Engineer: An arginine sits on a strand beside an acidic helix in our target, a ParA family protein from Bradyrhizobium. The binder is a nanobody, numbered sequentially rather than by an antibody scheme.

The target is: MHVLALVTQKGGSGKSTLAVGIAVAAMGNGERVAIVEADPQGTISKWKERRGHPYPRVVRISDPAEIEVALVSLEAEGIWLTVIDTAATNNALAVIAIARGDLCLIPVRPSLADIEAAIPTLIAIRRLNRRFAFVL

The starting design is: EVQLAESGGGLVEPGGSLRLSCAASGRTFSIETLGWGRQAPGKQRELVATINRKSTTAYVDSVKGRFTISRDNAKNTVYLQMNSLKPEDTAVYYCNAETVNDAYVDRNSWGQGTQVTVSS

The predicted pose of the binder on its target:
Amino acid sequence: MHVLALVTQKGGSGKSTLAVGIAVAAMGNGERVAIVEADPQGTISKWKERRGHPYPRVVRISDPAEIEVALVSLEAEGIWLTVIDTAATNNALAVIAIARGDLCLIPVRPSLADIEAAIPTLIAIRRLNRRFAFVL
Amino acid sequence: EVQLAESGGGLVEPGGSLRLSCAASGRTFSIETLGWGRQAPGKQRELVATINRKSTTAYVDSVKGRFTISRDNAKNTVYLQMNSLKPEDTAVYYCNAETVNDAYVDRNSWGQGTQVTVSS
């Protein structure tokens, strides 16, 4: 199972929209997809309930151990791609999401100030020896 | 809305054994995965073991070969057999349930916890 972690310390970057967009696009290739929502606002959960379709699966979590439970359960179900949508906070949820991500995506606006604000996130990703990319 | 009741915790010497059990009750659409997490003092809660409806199991590496998870689907009960216990296993152990419905968001519920202490 492939894992993408969407990680940022800044809100308003379109992170939840990107998560849904990636998941729906990956389903177009015939693969089973899930989203793990760590954001307490629950934007993706609200979208899922209006969608009324079994996929993407959406797992809402609030505890770091629940990320591990979700990843094990989704892999056993035959999910090919899981997108983890983290909250814009420094917490254990973000650390676990980075540690489990095969790739960390950092949504930023194309400005120097926004890229510099992402530096603490980059440092965390580098310390966990994970691959990353910015998304503009 | 899922209620989880753990039992079987206690004090045991290193190398000893304990059996935890957890009964799941309440209104649920479906319980797909039952499991156990644990939290040592000053640490975050971690996954220990999971078992799905098809009896597929997963374990954290630190407990593989020592702990065995099982479930009784008729009773909605999950068990954790803990053998060769180490002081590092000392924690509050929490029962976990993942509820699944294809039209809704998957969620997790946790029990109140049961203390396991491994000490000489």

Analyst: That is target Arg57, which forms a salt bridge with Asp106 in the binder's CDR3. Every structure and binding verdict here comes from computation rather than measurement.

Engineer: Is leucine 34 to arginine, in CDR1, worth synthesizing for tighter binding?

Analyst: No, it is predicted to bind worse. Neither side chain keeps in touch with the target, but the pose shifts, so the effect may be indirect.

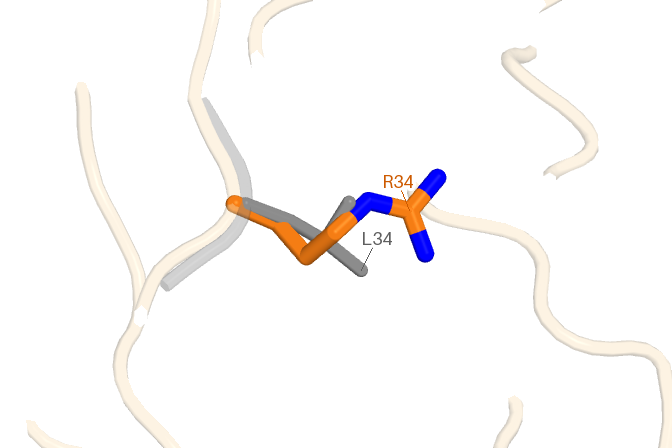
Leucine 34 to arginine, with the old binder overlaid on the new pose: old side chains are gray, new ones orange and target residues blue, though none is near enough here. The close-ups each come from a single predicted structure, whose polar contacts are dashed; a bond that most other predictions lack is treated as absent in the text.

Engineer: Up, down or flat: binding after aspartate 106 to glutamate?

Analyst: Predicted up, so Glu106 carries forward. It keeps the salt bridge to target Arg57, backbone hydrogen bonds with Val58 and Arg60, and packing against Val59. Binder Asn52 gains a hydrogen bond to target Glu77, and binder Tyr104 meets target His53. The longer side chain may let these loops settle better.

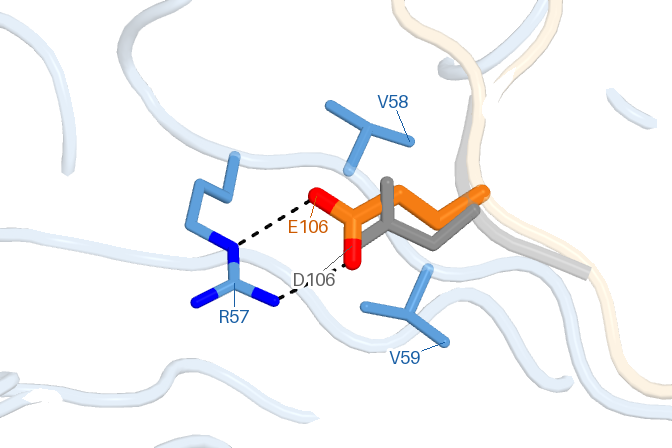
Aspartate 106 to glutamate, with target Arg57, Val58 and Val59.

Engineer: Following lysine 54 to arginine in CDR2, plus asparagine 101 to aspartate and asparagine 108 to valine in CDR3, how does binding compare with the best design so far?

Analyst: It is predicted to be better, and all three stay. Arg54 forms a salt bridge with target Glu77 that lysine lacked, while position 101 loses a faint touch on target Glu49. Val108 keeps the packing against target Glu66 and adds Val69, a good hydrophobic match. This variant alone cannot apportion the credit.

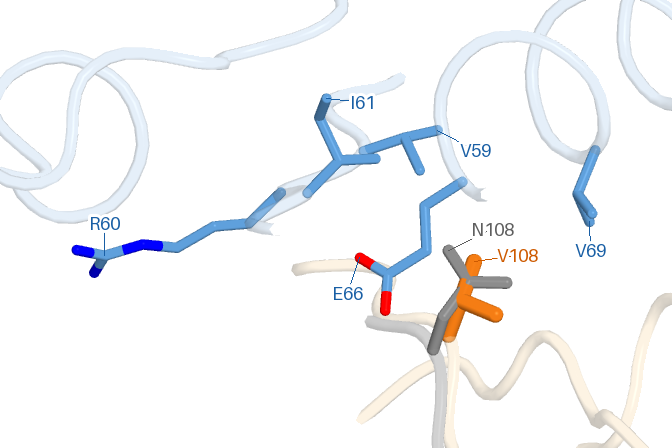
Asparagine 108 to valine, with target Val59, Glu66 and Val69.

Engineer: With asparagine 52 to tyrosine, in CDR2, is binding tightened or loosened?

Analyst: Greatly loosened, in the prediction. The ring lies against target Ser73 and Ala76 but gives up the hydrogen bond to Glu77. Binder Thr33 also loses its hydrogen bond to target Ser73, perhaps through crowding.

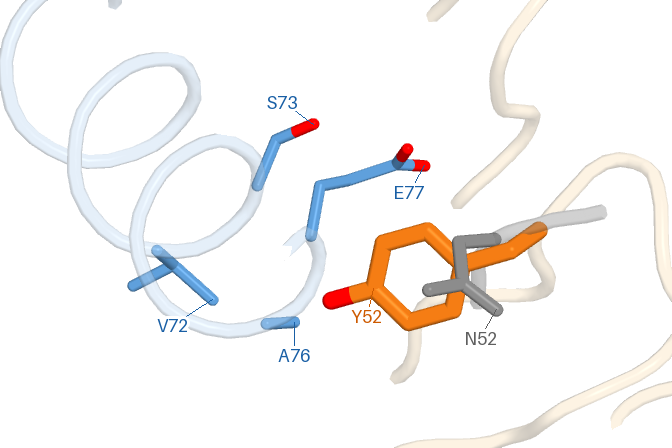
Asparagine 52 to tyrosine, with target Ser73, Ala76 and Glu77.

Engineer: Is a CDR3 variant with alanine 103 to tyrosine, tyrosine 104 to leucine and valine 105 to tryptophan worth making?

Analyst: No, predicted binding is far worse. Beforehand, Ala103 rests on target Glu49, Tyr104 on the target's Gly52, His53 and Pro54 loop, and Val105 on target Ser45 and Lys48. The variant cannot be placed reliably, so excess bulk is only a guess.

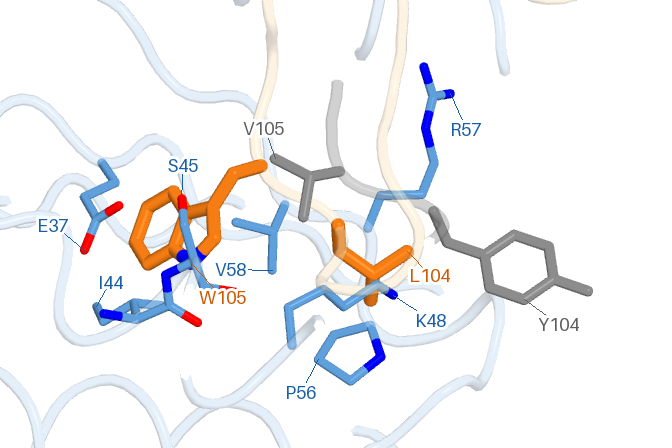
Valine 105 to tryptophan and tyrosine 104 to leucine, overlaid on the earlier pose, with target Ser45, Lys48 and Val58.

Engineer: Up, down or flat after glutamate 98 to lysine, tyrosine 104 to leucine and valine 108 to tyrosine, all in CDR3?

Analyst: Flat, as modelled, so none is kept. Tyr108 extends its packing to target Val59, Ile61 and Ala70, and hydrogen bonds to Ala70's backbone. However, Lys98 nears the target's positive Arg57, binder positions 98 and 33 lose their hydrogen bonds to target Ser73, and Leu104 only grazes the target loop. Gains and losses may cancel.

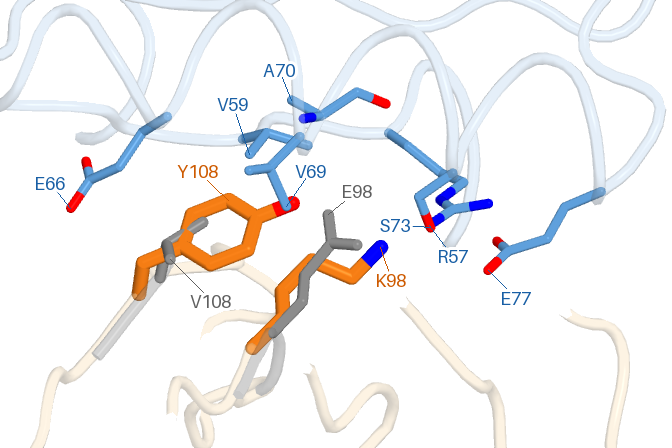
Valine 108 to tyrosine and glutamate 98 to lysine, with target Arg57, Val69, Ala70 and Ser73.

Engineer: How does the binder compare after tyrosine 104 to phenylalanine, glutamate 106 to aspartate and arginine 107 to leucine?

Analyst: It is expected to bind worse. Phe104 leaves the target loop for target Glu49, which binder Ala103 no longer rests against. Leu107 removes a positive charge near target Arg60, and Asp106 keeps the salt bridge but stops packing against target Arg57. Aspartate is a plausible culprit, given the earlier single substitution there.

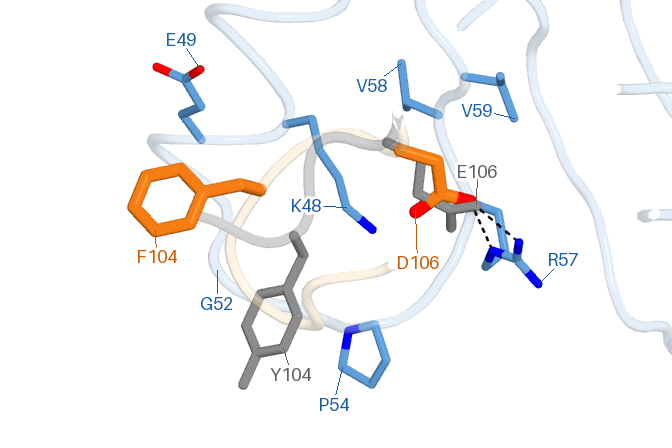
Glutamate 106 to aspartate and tyrosine 104 to phenylalanine, with target Glu49, Pro54 and Arg57.

Engineer: Do asparagine 52 to glycine, threonine 56 to arginine and glutamate 106 to isoleucine tighten or loosen binding?

Analyst: They loosen predicted binding greatly, and the pose moves. Gly52 loses the hydrogen bond to target Glu77, while position 56, in CDR2, still only brushes target Ala76. Ile106 keeps the backbone pairing without the salt bridge. Binder Leu47 and Trp110 lose their packing against target Val72 and Val69, respectively. No substitution can be blamed alone.

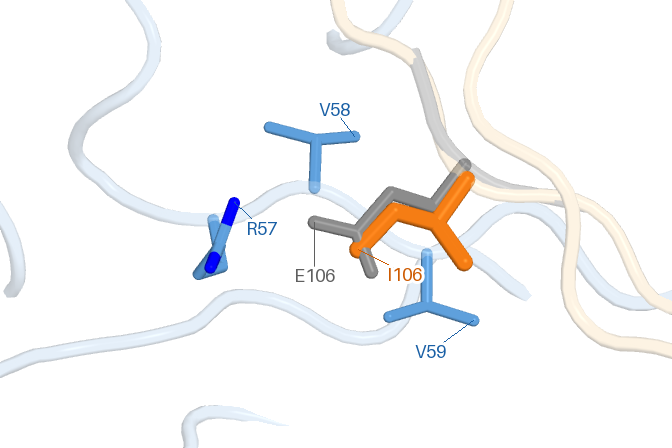
Glutamate 106 to isoleucine, with target Arg57, Val58 and Val59.

Engineer: Is glutamate 98 to leucine worth synthesizing?

Analyst: Likely yes: predicted binding improves, and Leu98 is kept. It trades a hydrogen bond to target Ser73 for light contact with Arg57, Val59 and Ser73. That hardly explains the gain, though leucine may avoid the cost of partly burying a charge.

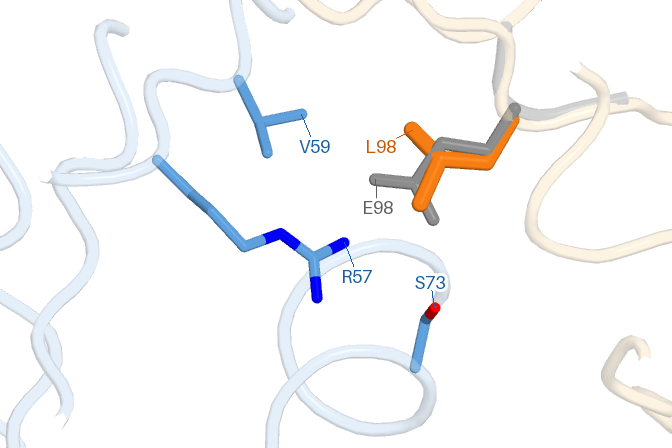
Glutamate 98 to leucine, with target Arg57, Val59 and Ser73.

Engineer: Up, down or flat after arginine 54 to lysine?

Analyst: Predicted flat, so Arg54 stays. The salt bridge to target Glu77 disappears, while binder Asn52 gains packing against that glutamate. The bridge therefore seems dispensable.

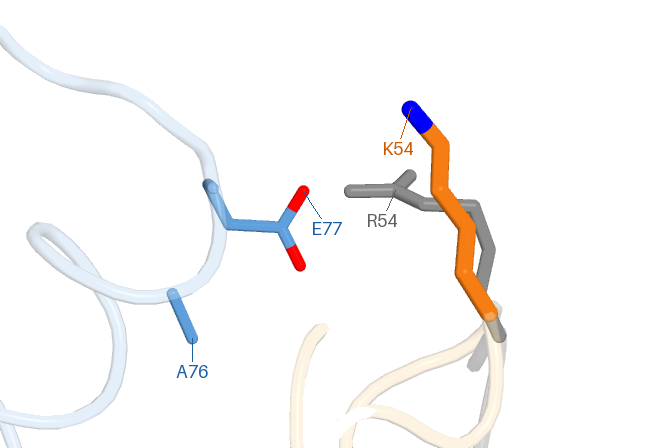
Arginine 54 to lysine, with target Ala76 and Glu77.

Engineer: How does tyrosine 104 to phenylalanine alone compare with the best design so far?

Analyst: Computed binding is comparable, and tyrosine remains. Either ring lies against target Gly52, His53 and Pro54, suggesting that the hydroxyl adds little.

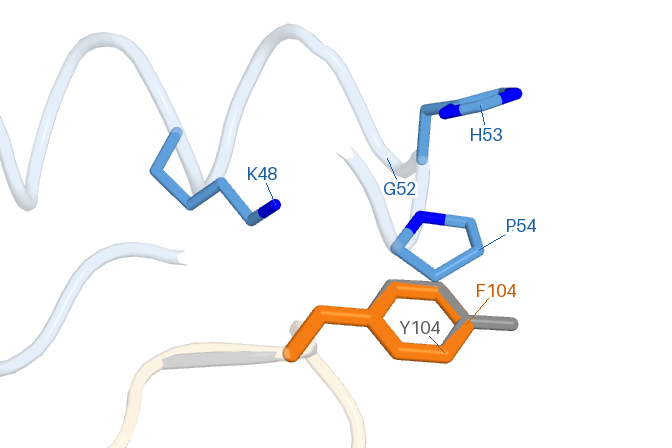
Tyrosine 104 to phenylalanine, with target Gly52, His53 and Pro54.

Engineer: With glutamate 106 to tryptophan, is binding tightened or loosened?

Analyst: Seemingly neither, by prediction. Tryptophan keeps the backbone pairing and lies along target Arg57, Val58 and Val59. That packing may offset losing the salt bridge and binder Asn52's hydrogen bond to target Glu77.

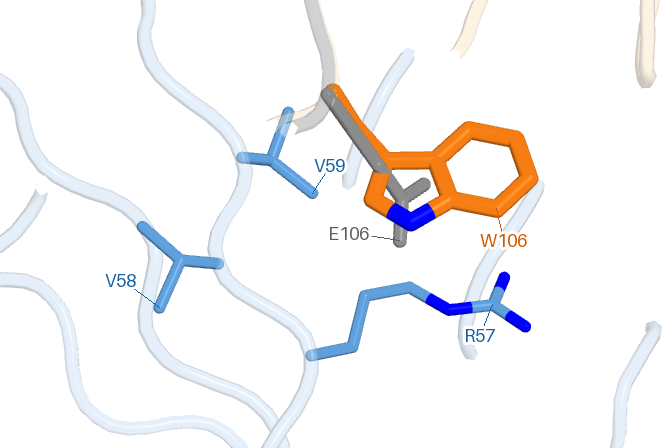
Glutamate 106 to tryptophan, with target Arg57, Val58 and Val59.

Engineer: Is alanine 103 to glycine worth making?

Analyst: Probably not; modelled binding looks unchanged. Without the methyl group, packing against target Glu49 fades to a light touch on Lys48 and Glu49, so that contact appears minor.

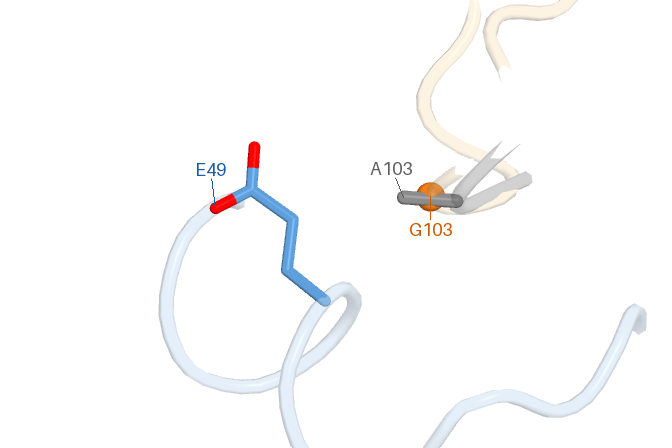
Alanine 103 to glycine, with target Glu49.

Engineer: Up, down or flat after glutamate 106 to tyrosine?

Analyst: Flat in the prediction, so Glu106 stays. Like tryptophan, tyrosine preserves the backbone pairing and covers target Arg57, Val58 and Val59. An aromatic face against arginine can apparently stand in for the salt bridge.

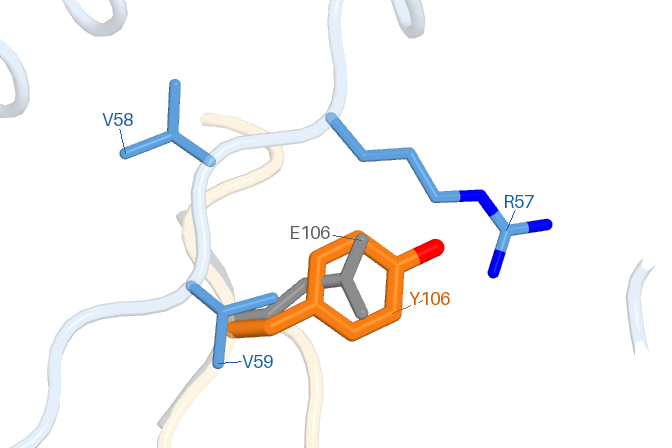
Glutamate 106 to tyrosine, with target Arg57, Val58 and Val59.

Engineer: Following arginine 107 to glutamine, how does the binder compare?

Analyst: It is expected to bind comparably, and arginine is retained. Glutamine removes the like charge beside target Arg60 and only skims that residue, so the repulsion probably costs little.

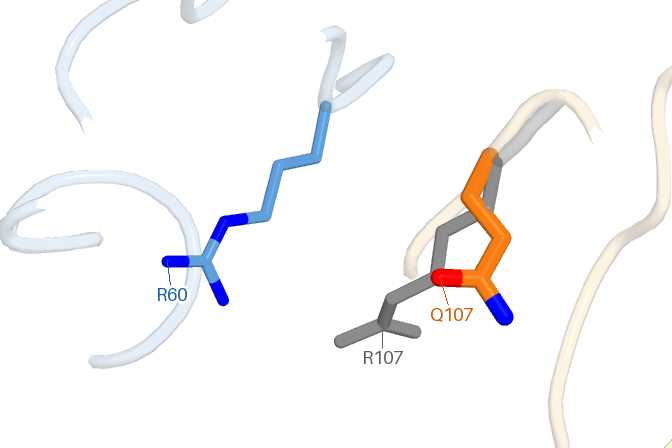
Arginine 107 to glutamine, with target Arg60.

Engineer: Is binding tightened or loosened by tyrosine 104 to aspartate, glutamate 106 to proline and valine 108 to isoleucine?

Analyst: Greatly loosened, as computed, with no trustworthy pose to interpret. Proline lacks the amide hydrogen used in backbone pairing, and aspartate offers the target loop no ring. Isoleucine adds bulk where valine meets target Glu66 and Val69. Any of these could contribute.

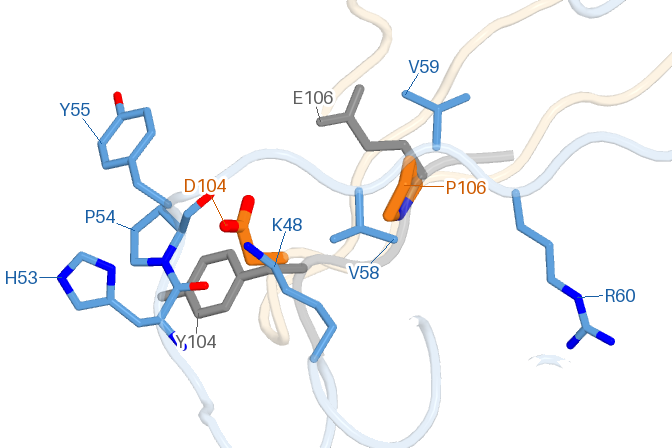
Glutamate 106 to proline and tyrosine 104 to aspartate, overlaid on the earlier pose, with target His53, Pro54, Val58 and Arg60.

Engineer: Which design is best overall?

Analyst: The one carrying Arg54, Leu98, Asp101, Glu106 and Val108. It is predicted to bind far better than the start, with a confidently modelled interface.

Its sequence is: EVQLAESGGGLVEPGGSLRLSCAASGRTFSIETLGWGRQAPGKQRELVATINRRSTTAYVDSVKGRFTISRDNAKNTVYLQMNSLKPEDTAVYYCNALTVDDAYVERVSWGQGTQVTVSS

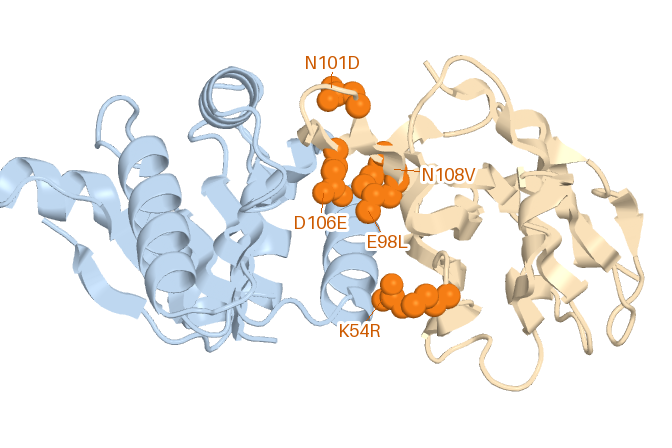
The final complex, with the target pale blue, the binder pale orange and side chains that differ from the start as orange spheres.

Engineer: What does this target want from a binder?

Analyst: The predictions favor a CDR3 whose backbone pairs with target Val58 and Arg60 through position 106. Glutamate beats aspartate there, and tyrosine or tryptophan does about as well as glutamate. They also favor leucine over glutamate at binder position 98, and are consistent with an aromatic ring at 104 and valines at 105 and 108, though neither valine is tested alone.

Along the acidic helix and just before it, binder Thr33 and Asn52 hydrogen bond to target Ser73 and Glu77, framework Arg45 pairs with target Asp63, and framework Leu47 and Trp110 supply packing. Binder positions 54, 103 and 107 tolerate the single substitutions tried.

The predictions argue against arginine at 34 and tyrosine at 52. From combined substitutions only, they also discourage bulky residues at 103 and 105, aspartate at 104, and proline or isoleucine at 106.